Mutating a minibinder against a bacterial Roadblock/LAMTOR2 domain-containing protein

The target is a Roadblock/LAMTOR2 domain-containing protein from bacteria: MSFEEILQSIVDDCGGGCGAALMGLDGVAIATASPSVGIAADDPLEGDVTNAGIEFGRILVEMTKASDSLGTGPLREAVISLARVTLIFHGVDEELILALALRPDGNLGKARYLIRRNLPGIRAEL

The starting 67-residue minibinder is: SYVAELEAELRALEERYSPREQIELTYHLLQDYLQAMRRAGASPEAIERVRRMARRMIREFRRKAAQ

Folding the sequences together gives this model.
């Protein structure tokens, strides 16, 4: 499966998925997906999570630096619950993250499961 | 060889595309090569050599993009 096909399956299957991206913290998106049923009118990101990845990427770098100072290893996952969107950032490799946006009432547990289930398939293509 | 062929394609990107575009295109070209190599029965060692070359090129393009 392509990167886009994997992201598409995660967005569509997770319950409340608004968009996904495989991207670097430098702002380069390798692949993106939006919901197959169409972008919700009240989605504050308009189906495009990459800008959130750029904005929050600077914070994730600082989290990684803090963990390095403590000797606790690379950042694996960050979940950021905001008033209008929930963001999940998951480390893929040393250069890329997977970003997923959910509705605030979206199924966070299922989303986290689908990301982790698909990481080996993504990593195999890197 | 696959390595030489992919490297030539990646070098050609430098003439037409910005460093950020080169990063994105390199990942997609790598995926295409890995899929083609698996269909042709390429050894894991040959696949790993292609991966290593592509990752070196990505790091180079990232360094240029940061400037």
């Amino acid at each position: 499966m392509s990167f886009e096909e994997i992201l598409q399956s995660i967005v569509d299957d997770c319950g409340g998925g608004c968009g996904a991206a495989l991207m670097g913290l430098d702002g380069v998106a390798i692949a993106t997906a939006s919901p197959s049923v169409g972008i919700a009118a009240d989605d504050p990101l308009e189906g495009d999570v990459t800008n959130a990845g750029i904005e929050f990427g600077r914070i994730l770098v600082e989290m990684t630096k803090a963990s390095d100072s403590l000797g606790t290893g690379p950042l694996r996952e960050a979940v950021i619950s905001l008033a209008r969107v929930t963001l999940i950032f998951h480390g893929v490799d040393e250069e890329l993250i997977l970003a997923l946006a959910l509705r605030p009432d979206g199924n966070l547990g299922k989303a986290r499961y689908l990301i982790r289930r698909n990481l080996p398939g993504i990593r195999a293509e890197l | 060889s696959y390595v030489a062929e992919l490297e030539a394609e990646l070098r050609a990107l430098e003439e037409r595309y910005s460093p950020r575009e080169q990063i994105e295109l390199t990942y997609h070209l790598l995926q295409d090569y890995l899929q083609a190599m698996r269909r042709a029965g390429a050894s894991p060692e040959a696949i790993e050599r292609v991966r290593r070359m592509a990752r070196r090129m990505i790091r180079e393009f990232r360094r240029k993009a940061a400037q």

All structures and effects described here are computed predictions, plausible but untested by experiment.

Variant p.Ile23Met/p.Gln31Tyr is predicted to be a poorer binder than the starting design, which remains the parent sequence. In binder helix 2, a branched hydrophobic side chain becomes a flexible one and an amide becomes a bulky aromatic. Neither design can be placed reliably on the target, so contacts cannot explain the drop.

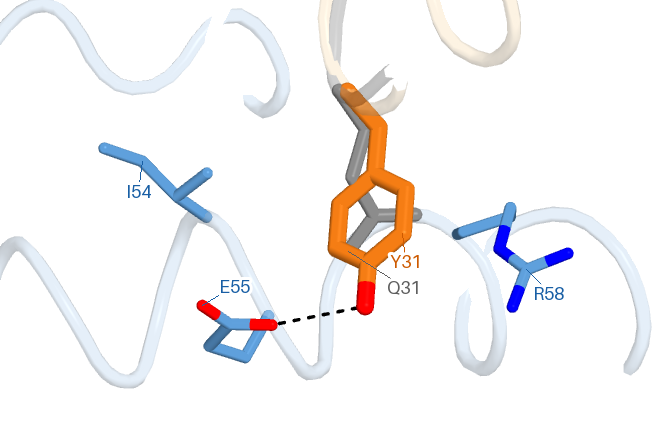
The p.Gln31Tyr site near target Ile54, Glu55 and Arg58, with the old binder laid onto the new pose, the old side chain gray, the new one orange and target residues blue. Here and below, any dashes link polar atoms that lie close in one sampled model; only those that persist from model to model count as bonds in the text.

With p.Arg20His/p.Arg59Lys, the modelled binder appears to hold the target about as tightly as the parent sequence. Position 20 in helix 2 loses most of its positive charge, while position 59 in helix 3 stays positive. The binding mode remains uncertain, and neither mutation is kept.

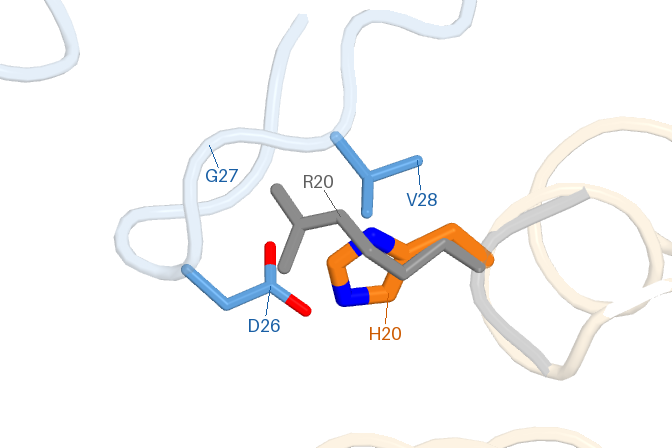
The p.Arg20His site beside target Asp26, Gly27 and Val28.

After p.Ala46Glu, the predicted strength of the complex stays about the same. This adds a negative charge to binder helix 3 without settling how the proteins meet, and the parent sequence stands.

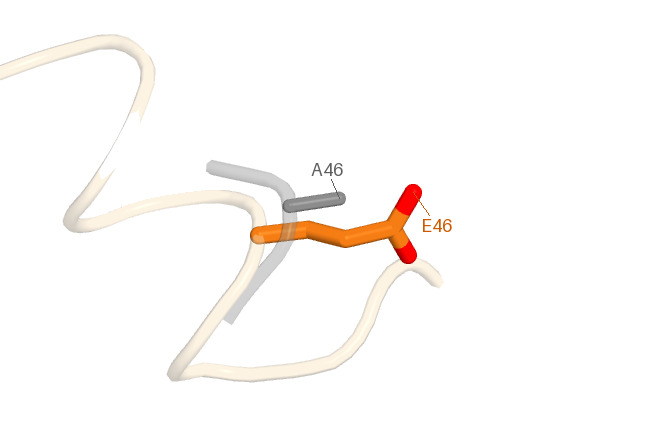
The p.Ala46Glu site, with no target residue near enough to draw.

The binder with p.Tyr27Ile/p.Leu34Tyr is expected to bind less avidly than the parent sequence. Helix 2 loses an aromatic ring and gains another two turns along. There is no dependable geometry to show which change hurts, and both are dropped.

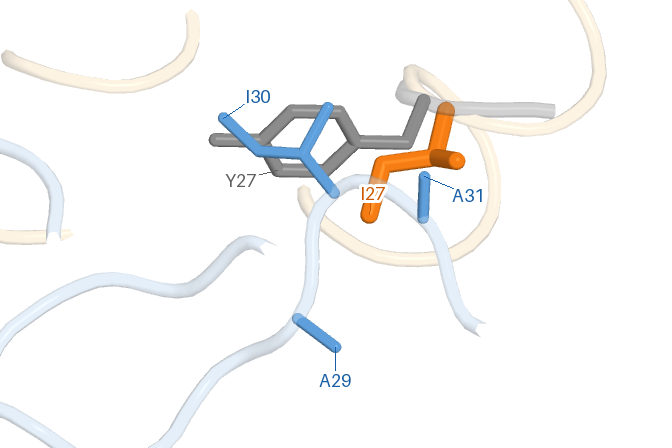
The p.Tyr27Ile site near target Ala29, Ile30 and Ala31, with the old binder laid onto the new pose.

Incorporating p.Glu24Ile is predicted to boost affinity. The binder now takes up a well-defined position, with Ile24 in helix 2 resting against target Val28 and Ile30. A glutamate would be costly to bury against these nonpolar residues, whereas isoleucine matches them, which probably explains the gain. This mutant becomes the parent sequence.

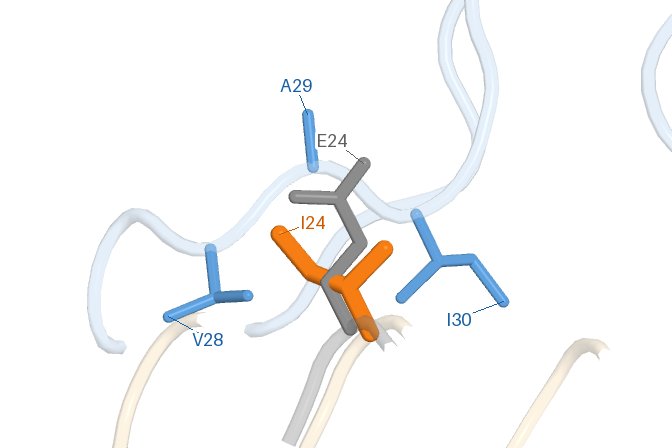
The p.Glu24Ile site beside target Val28, Ala29 and Ile30.

Variant p.Arg59Val/p.Arg62Gln behaves in the prediction as a severely compromised binder. In the parent sequence, Arg62 of helix 3 forms salt bridges with target Asp26 and Glu95 and also lies against the latter, while binder Arg59 only grazes Glu95. The mutant removes both positive charges and loses its defined placement. Arg62 looks like the greater loss, although the pair does not isolate it. Both arginines stay.

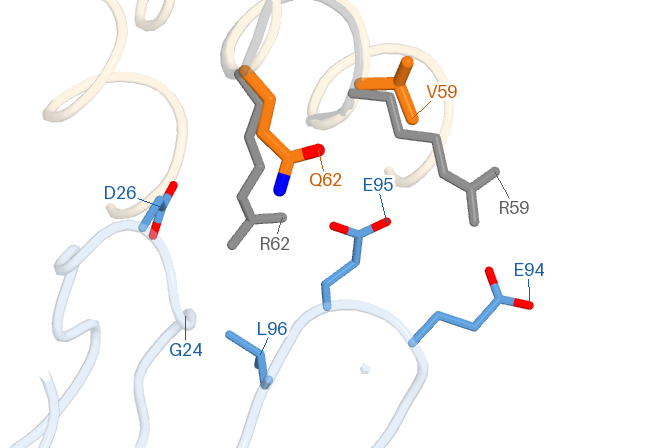
The p.Arg59Val/p.Arg62Gln sites laid onto the earlier pose, near target Gly24, Asp26, Glu94, Glu95 and Leu96.

With p.Ser18Pro/p.Ile24Val, predicted binding is about as tight as before. Binder position 18, in a loop, makes no lasting target contact as either residue. The shorter Val24 still touches target Ile30 but lets go of Val28, and binder Arg20 gains a hydrogen bond to the backbone of target Asp26. A smaller hydrophobic residue thus seems tolerable, perhaps helped by that bond. The parent sequence is unchanged.

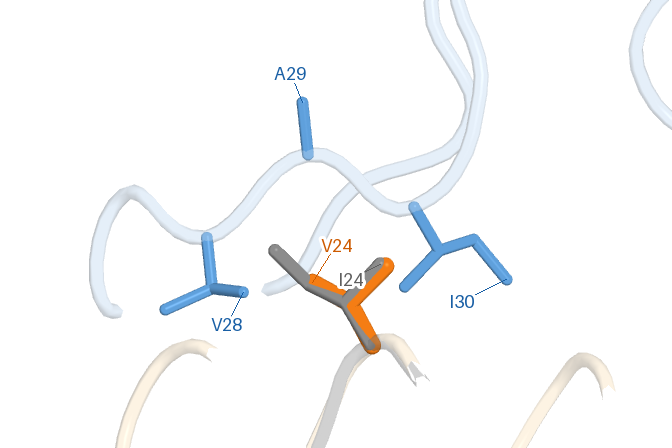
The p.Ile24Val site beside target Val28, Ala29 and Ile30.

Owing to p.Arg55Pro, the modelled complex weakens sharply. Binder Arg55 donates a hydrogen bond to the backbone of target Leu126, and the mutant has no reliable docking arrangement. Proline cannot make that bond, and it also lacks the backbone NH needed within a helix, so it may well distort helix 3. The mutation is discarded.

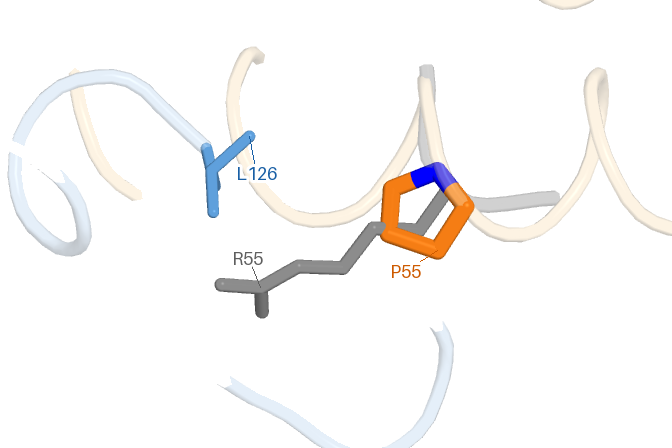
The p.Arg55Pro site laid onto the earlier pose, next to target Leu126.

The binder with p.Arg51Lys/p.Arg62Glu is expected to bind far less avidly than the parent sequence. Before the change, binder Arg51 hydrogen bonds to the backbone of target Arg123 and Leu126; afterwards, the binder's position is uncertain. Lysine keeps the charge but has less reach and fewer donors. Glu62 would face target Asp26 and Glu95 with a like charge, probably turning attraction into repulsion. Either could contribute, and neither is kept.

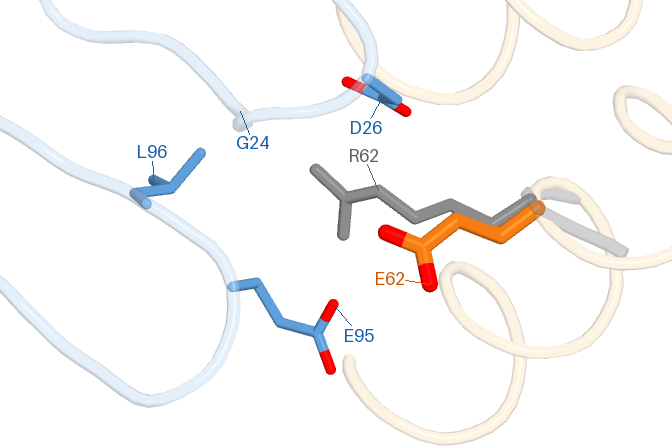
The p.Arg62Glu site laid onto the earlier pose, near target Gly24, Asp26, Glu95 and Leu96.

Incorporating p.Gln31Ala/p.Gln35Arg greatly raises predicted affinity. In helix 2, binder Gln31 hydrogen bonds to the backbone of target Met1 and sits against Phe3 and Glu125. Alanine gives up the bond but preserves the packing. Binder Gln35 merely brushes target Met1 and Glu125, whereas Arg35 lies along Glu125 and forms a salt bridge with it, as binder Arg38 loses its own bridge to that residue. A compact side chain beside a well-placed charge plausibly fits better, though the credit cannot be divided. Both mutations enter the parent sequence.

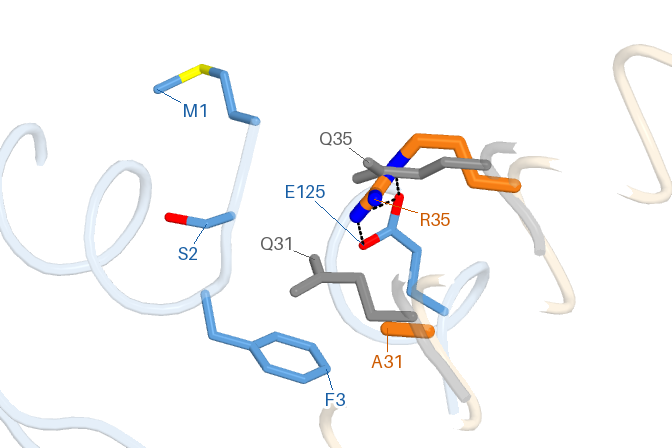
The p.Gln31Ala/p.Gln35Arg sites beside target Met1, Ser2, Phe3 and Glu125.

Variant p.Arg20Pro/p.Ala31Lys is computed to be a much poorer binder. In the parent sequence, Arg20 leans on target Val28, and Ala31 nestles against target Phe3 and Glu125. The mutant no longer docks in a dependable way. A long, charged lysine may crowd the space by Phe3, and proline may give up the Val28 contact or alter the start of helix 2. Both are rejected.

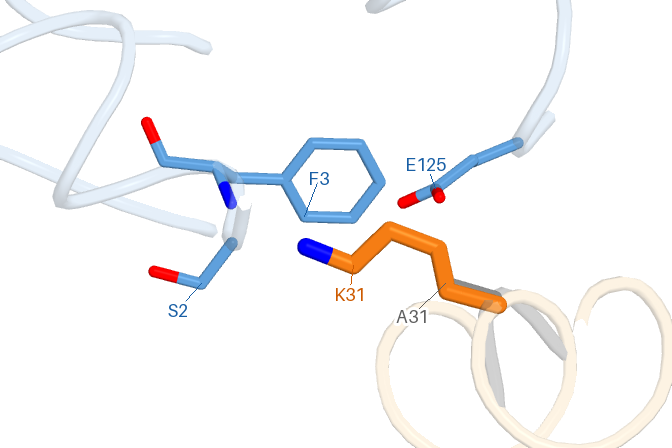
The p.Ala31Lys site laid onto the earlier pose, near target Ser2, Phe3 and Glu125.

With p.Tyr27Asp, the modelled binder appears to bind far less tightly. Binder Tyr27, in the middle of helix 2, contacts target Ile30, Leu96 and Leu126. Aspartate is short and charged, a poor match for this hydrophobic cluster, which likely explains why the binding mode becomes uncertain. Tyr27 stays.

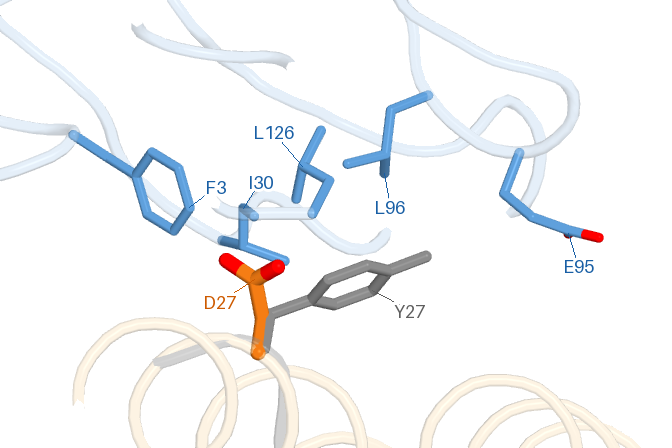
The p.Tyr27Asp site laid onto the earlier pose, among target Phe3, Ile30, Glu95, Leu96 and Leu126.

Owing to p.Arg38Ile, the predicted complex becomes much weaker. Binder Arg38, late in helix 2, hydrogen bonds to the backbone of target Ala124, while the mutant cannot be positioned with confidence. Isoleucine has neither the reach nor a side-chain donor, suggesting that this end of the target's last helix needs a polar partner. The parent sequence keeps Arg38.

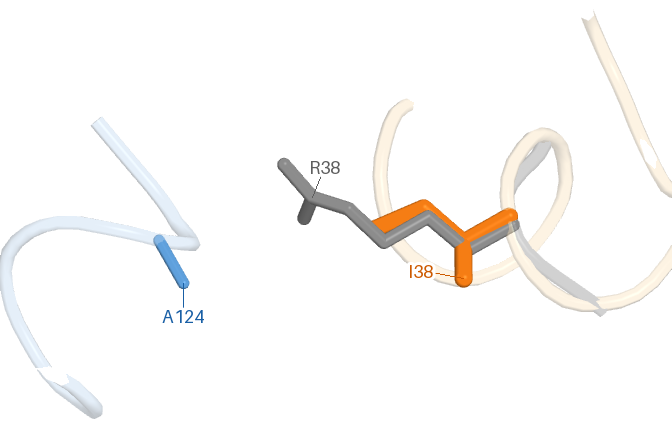
The p.Arg38Ile site laid onto the earlier pose, next to target Ala124.

The binder with p.Leu34Lys is expected to bind more avidly than the parent sequence. Leu34 in helix 2 simply rests against target Glu125, whereas lysine hydrogen bonds to the backbone of target Ala124 and Leu126. An amine probably suits the backbone oxygens at this chain end better than a hydrocarbon does. Elsewhere, binder Tyr27 gains a hydrogen bond to target Glu95, and binder Arg38 and Arg55 gain salt bridges to target Glu125 and Glu95, respectively. These gains seem to outweigh the lost packing of binder Leu30 against target Leu126. Lys34 is carried forward.

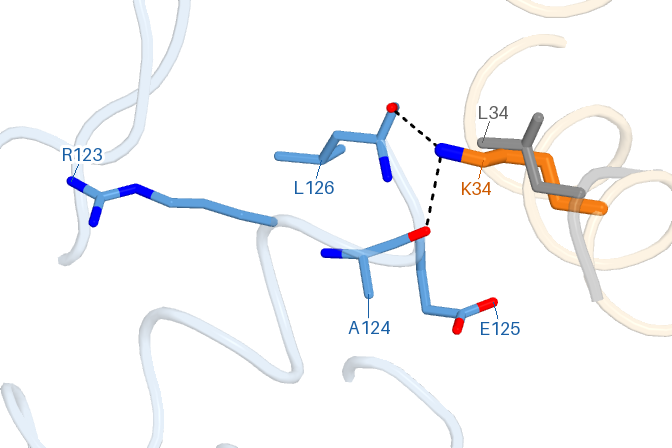
The p.Leu34Lys site beside target Arg123, Ala124, Glu125 and Leu126.

Incorporating p.Arg55His leaves predicted affinity about the same. Binder Arg55 now forms salt bridges with target Asp93 and Glu95, while histidine only skims those residues and Leu126. The contacts do not explain why this costs so little. The result does suggest that the earlier proline hurt through its effect on the helix more than through the loss of arginine, although the parent sequence has since changed. Histidine is not adopted.

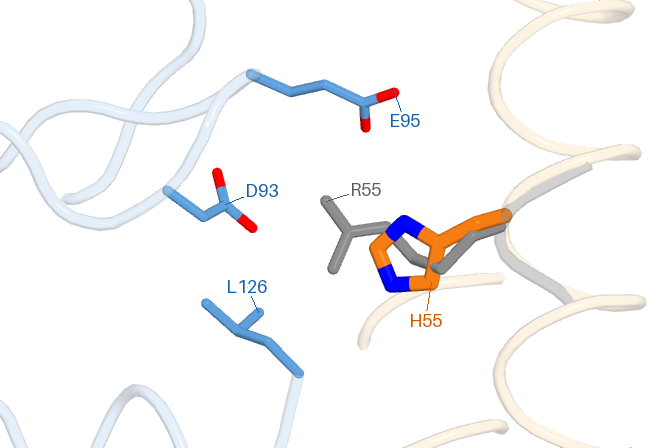
The p.Arg55His site near target Asp93, Glu95 and Leu126.

Variant p.Thr26Ser/p.Arg35Lys behaves in the prediction as an improved binder. Binder position 26 in helix 2 has no persistent target contact before or after. Lys35 still lies against target Glu125, but trades arginine's salt bridge for a hydrogen bond to the backbone of target Met1. Binder Arg55 gains a hydrogen bond to the backbone of target Leu126 as binder Lys34 loses its own, and binder Arg59 settles against target Glu95. The benefit may come from this rearrangement, but neither mutation is tested alone. Both join the parent sequence.

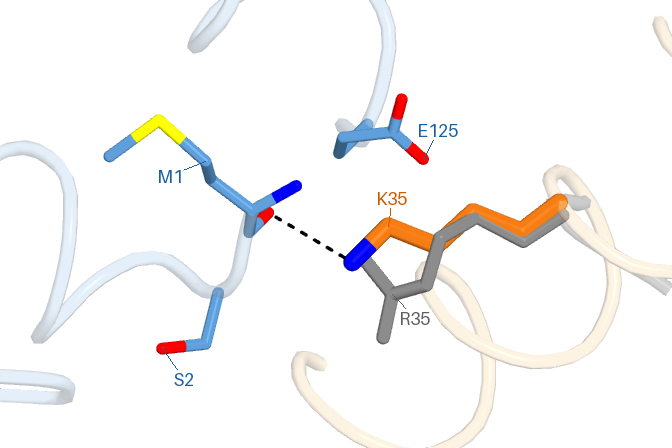
The p.Arg35Lys site beside target Met1, Ser2 and Glu125.

With p.Arg51Gln, the binder is predicted to hold the target less tightly. Glutamine in helix 3 still touches target Leu126 but lacks arginine's hydrogen bond to its backbone, a bond that binder Lys34 now regains. Target Glu95 loses its hydrogen bond with binder Tyr27 and its packing with binder Arg59, and its salt bridge with binder Arg62 gives way to simple packing. A long, positive side chain at position 51 therefore seems to steady the wider network. Arg51 is retained.

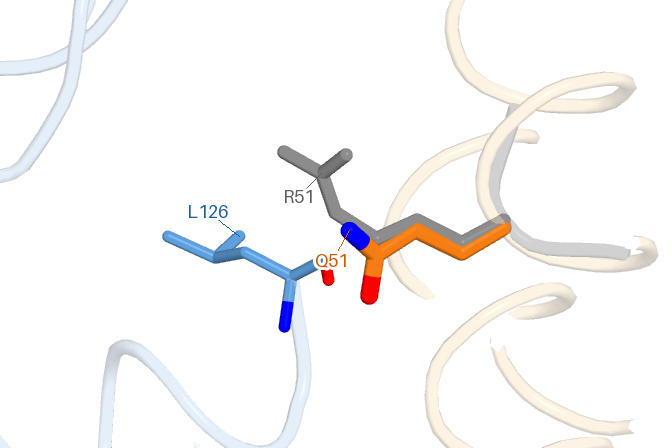
The p.Arg51Gln site next to target Leu126.

The best design overall carries p.Glu24Ile/p.Thr26Ser/p.Gln31Ala/p.Leu34Lys/p.Gln35Lys. It has a confidently modelled interface and is predicted to bind far better than the starting design. Its sequence is: SYVAELEAELRALEERYSPREQIILSYHLLADYKKAMRRAGASPEAIERVRRMARRMIREFRRKAAQ

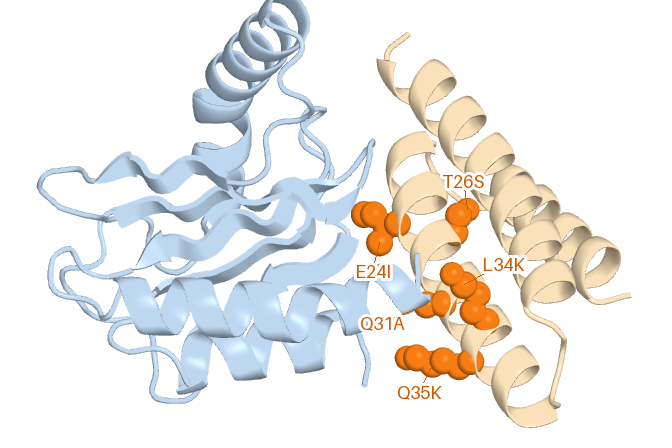
The whole final complex, with the target pale blue, the binder pale orange and the side chains that differ from the start as orange spheres.

For this target, the predictions favor a hydrophobic patch on binder helix 2. Position 24 wants a branched nonpolar residue, with isoleucine reaching both target Val28 and Ile30 and valine apparently acceptable. Binder Tyr27 covers target Ile30, Leu96 and Leu126 while hydrogen bonding to Glu95. Binder Arg20 and Ile23 add packing against target Val28, and binder His28 bonds to the backbone of target Ile30. A small residue seems best at position 31, facing target Phe3, though that evidence comes entirely from paired mutations.

Around that patch, the predictions favor long, positive hydrogen bond donors. Binder Lys34, Lys35, Arg38 and Arg51 engage the target's chain ends, at Met1 and from Ala124 to Leu126, often through backbone atoms. Binder Arg55, Arg59 and Arg62 face the acidic group of target Asp26, Asp93 and Glu95, where Arg62 looks most important and position 55 also accepts histidine. The changes to avoid are acidic residues at binder positions 24, 27 and probably 62, shorter neutral replacements for Arg38 or Arg51, and proline within helix 3.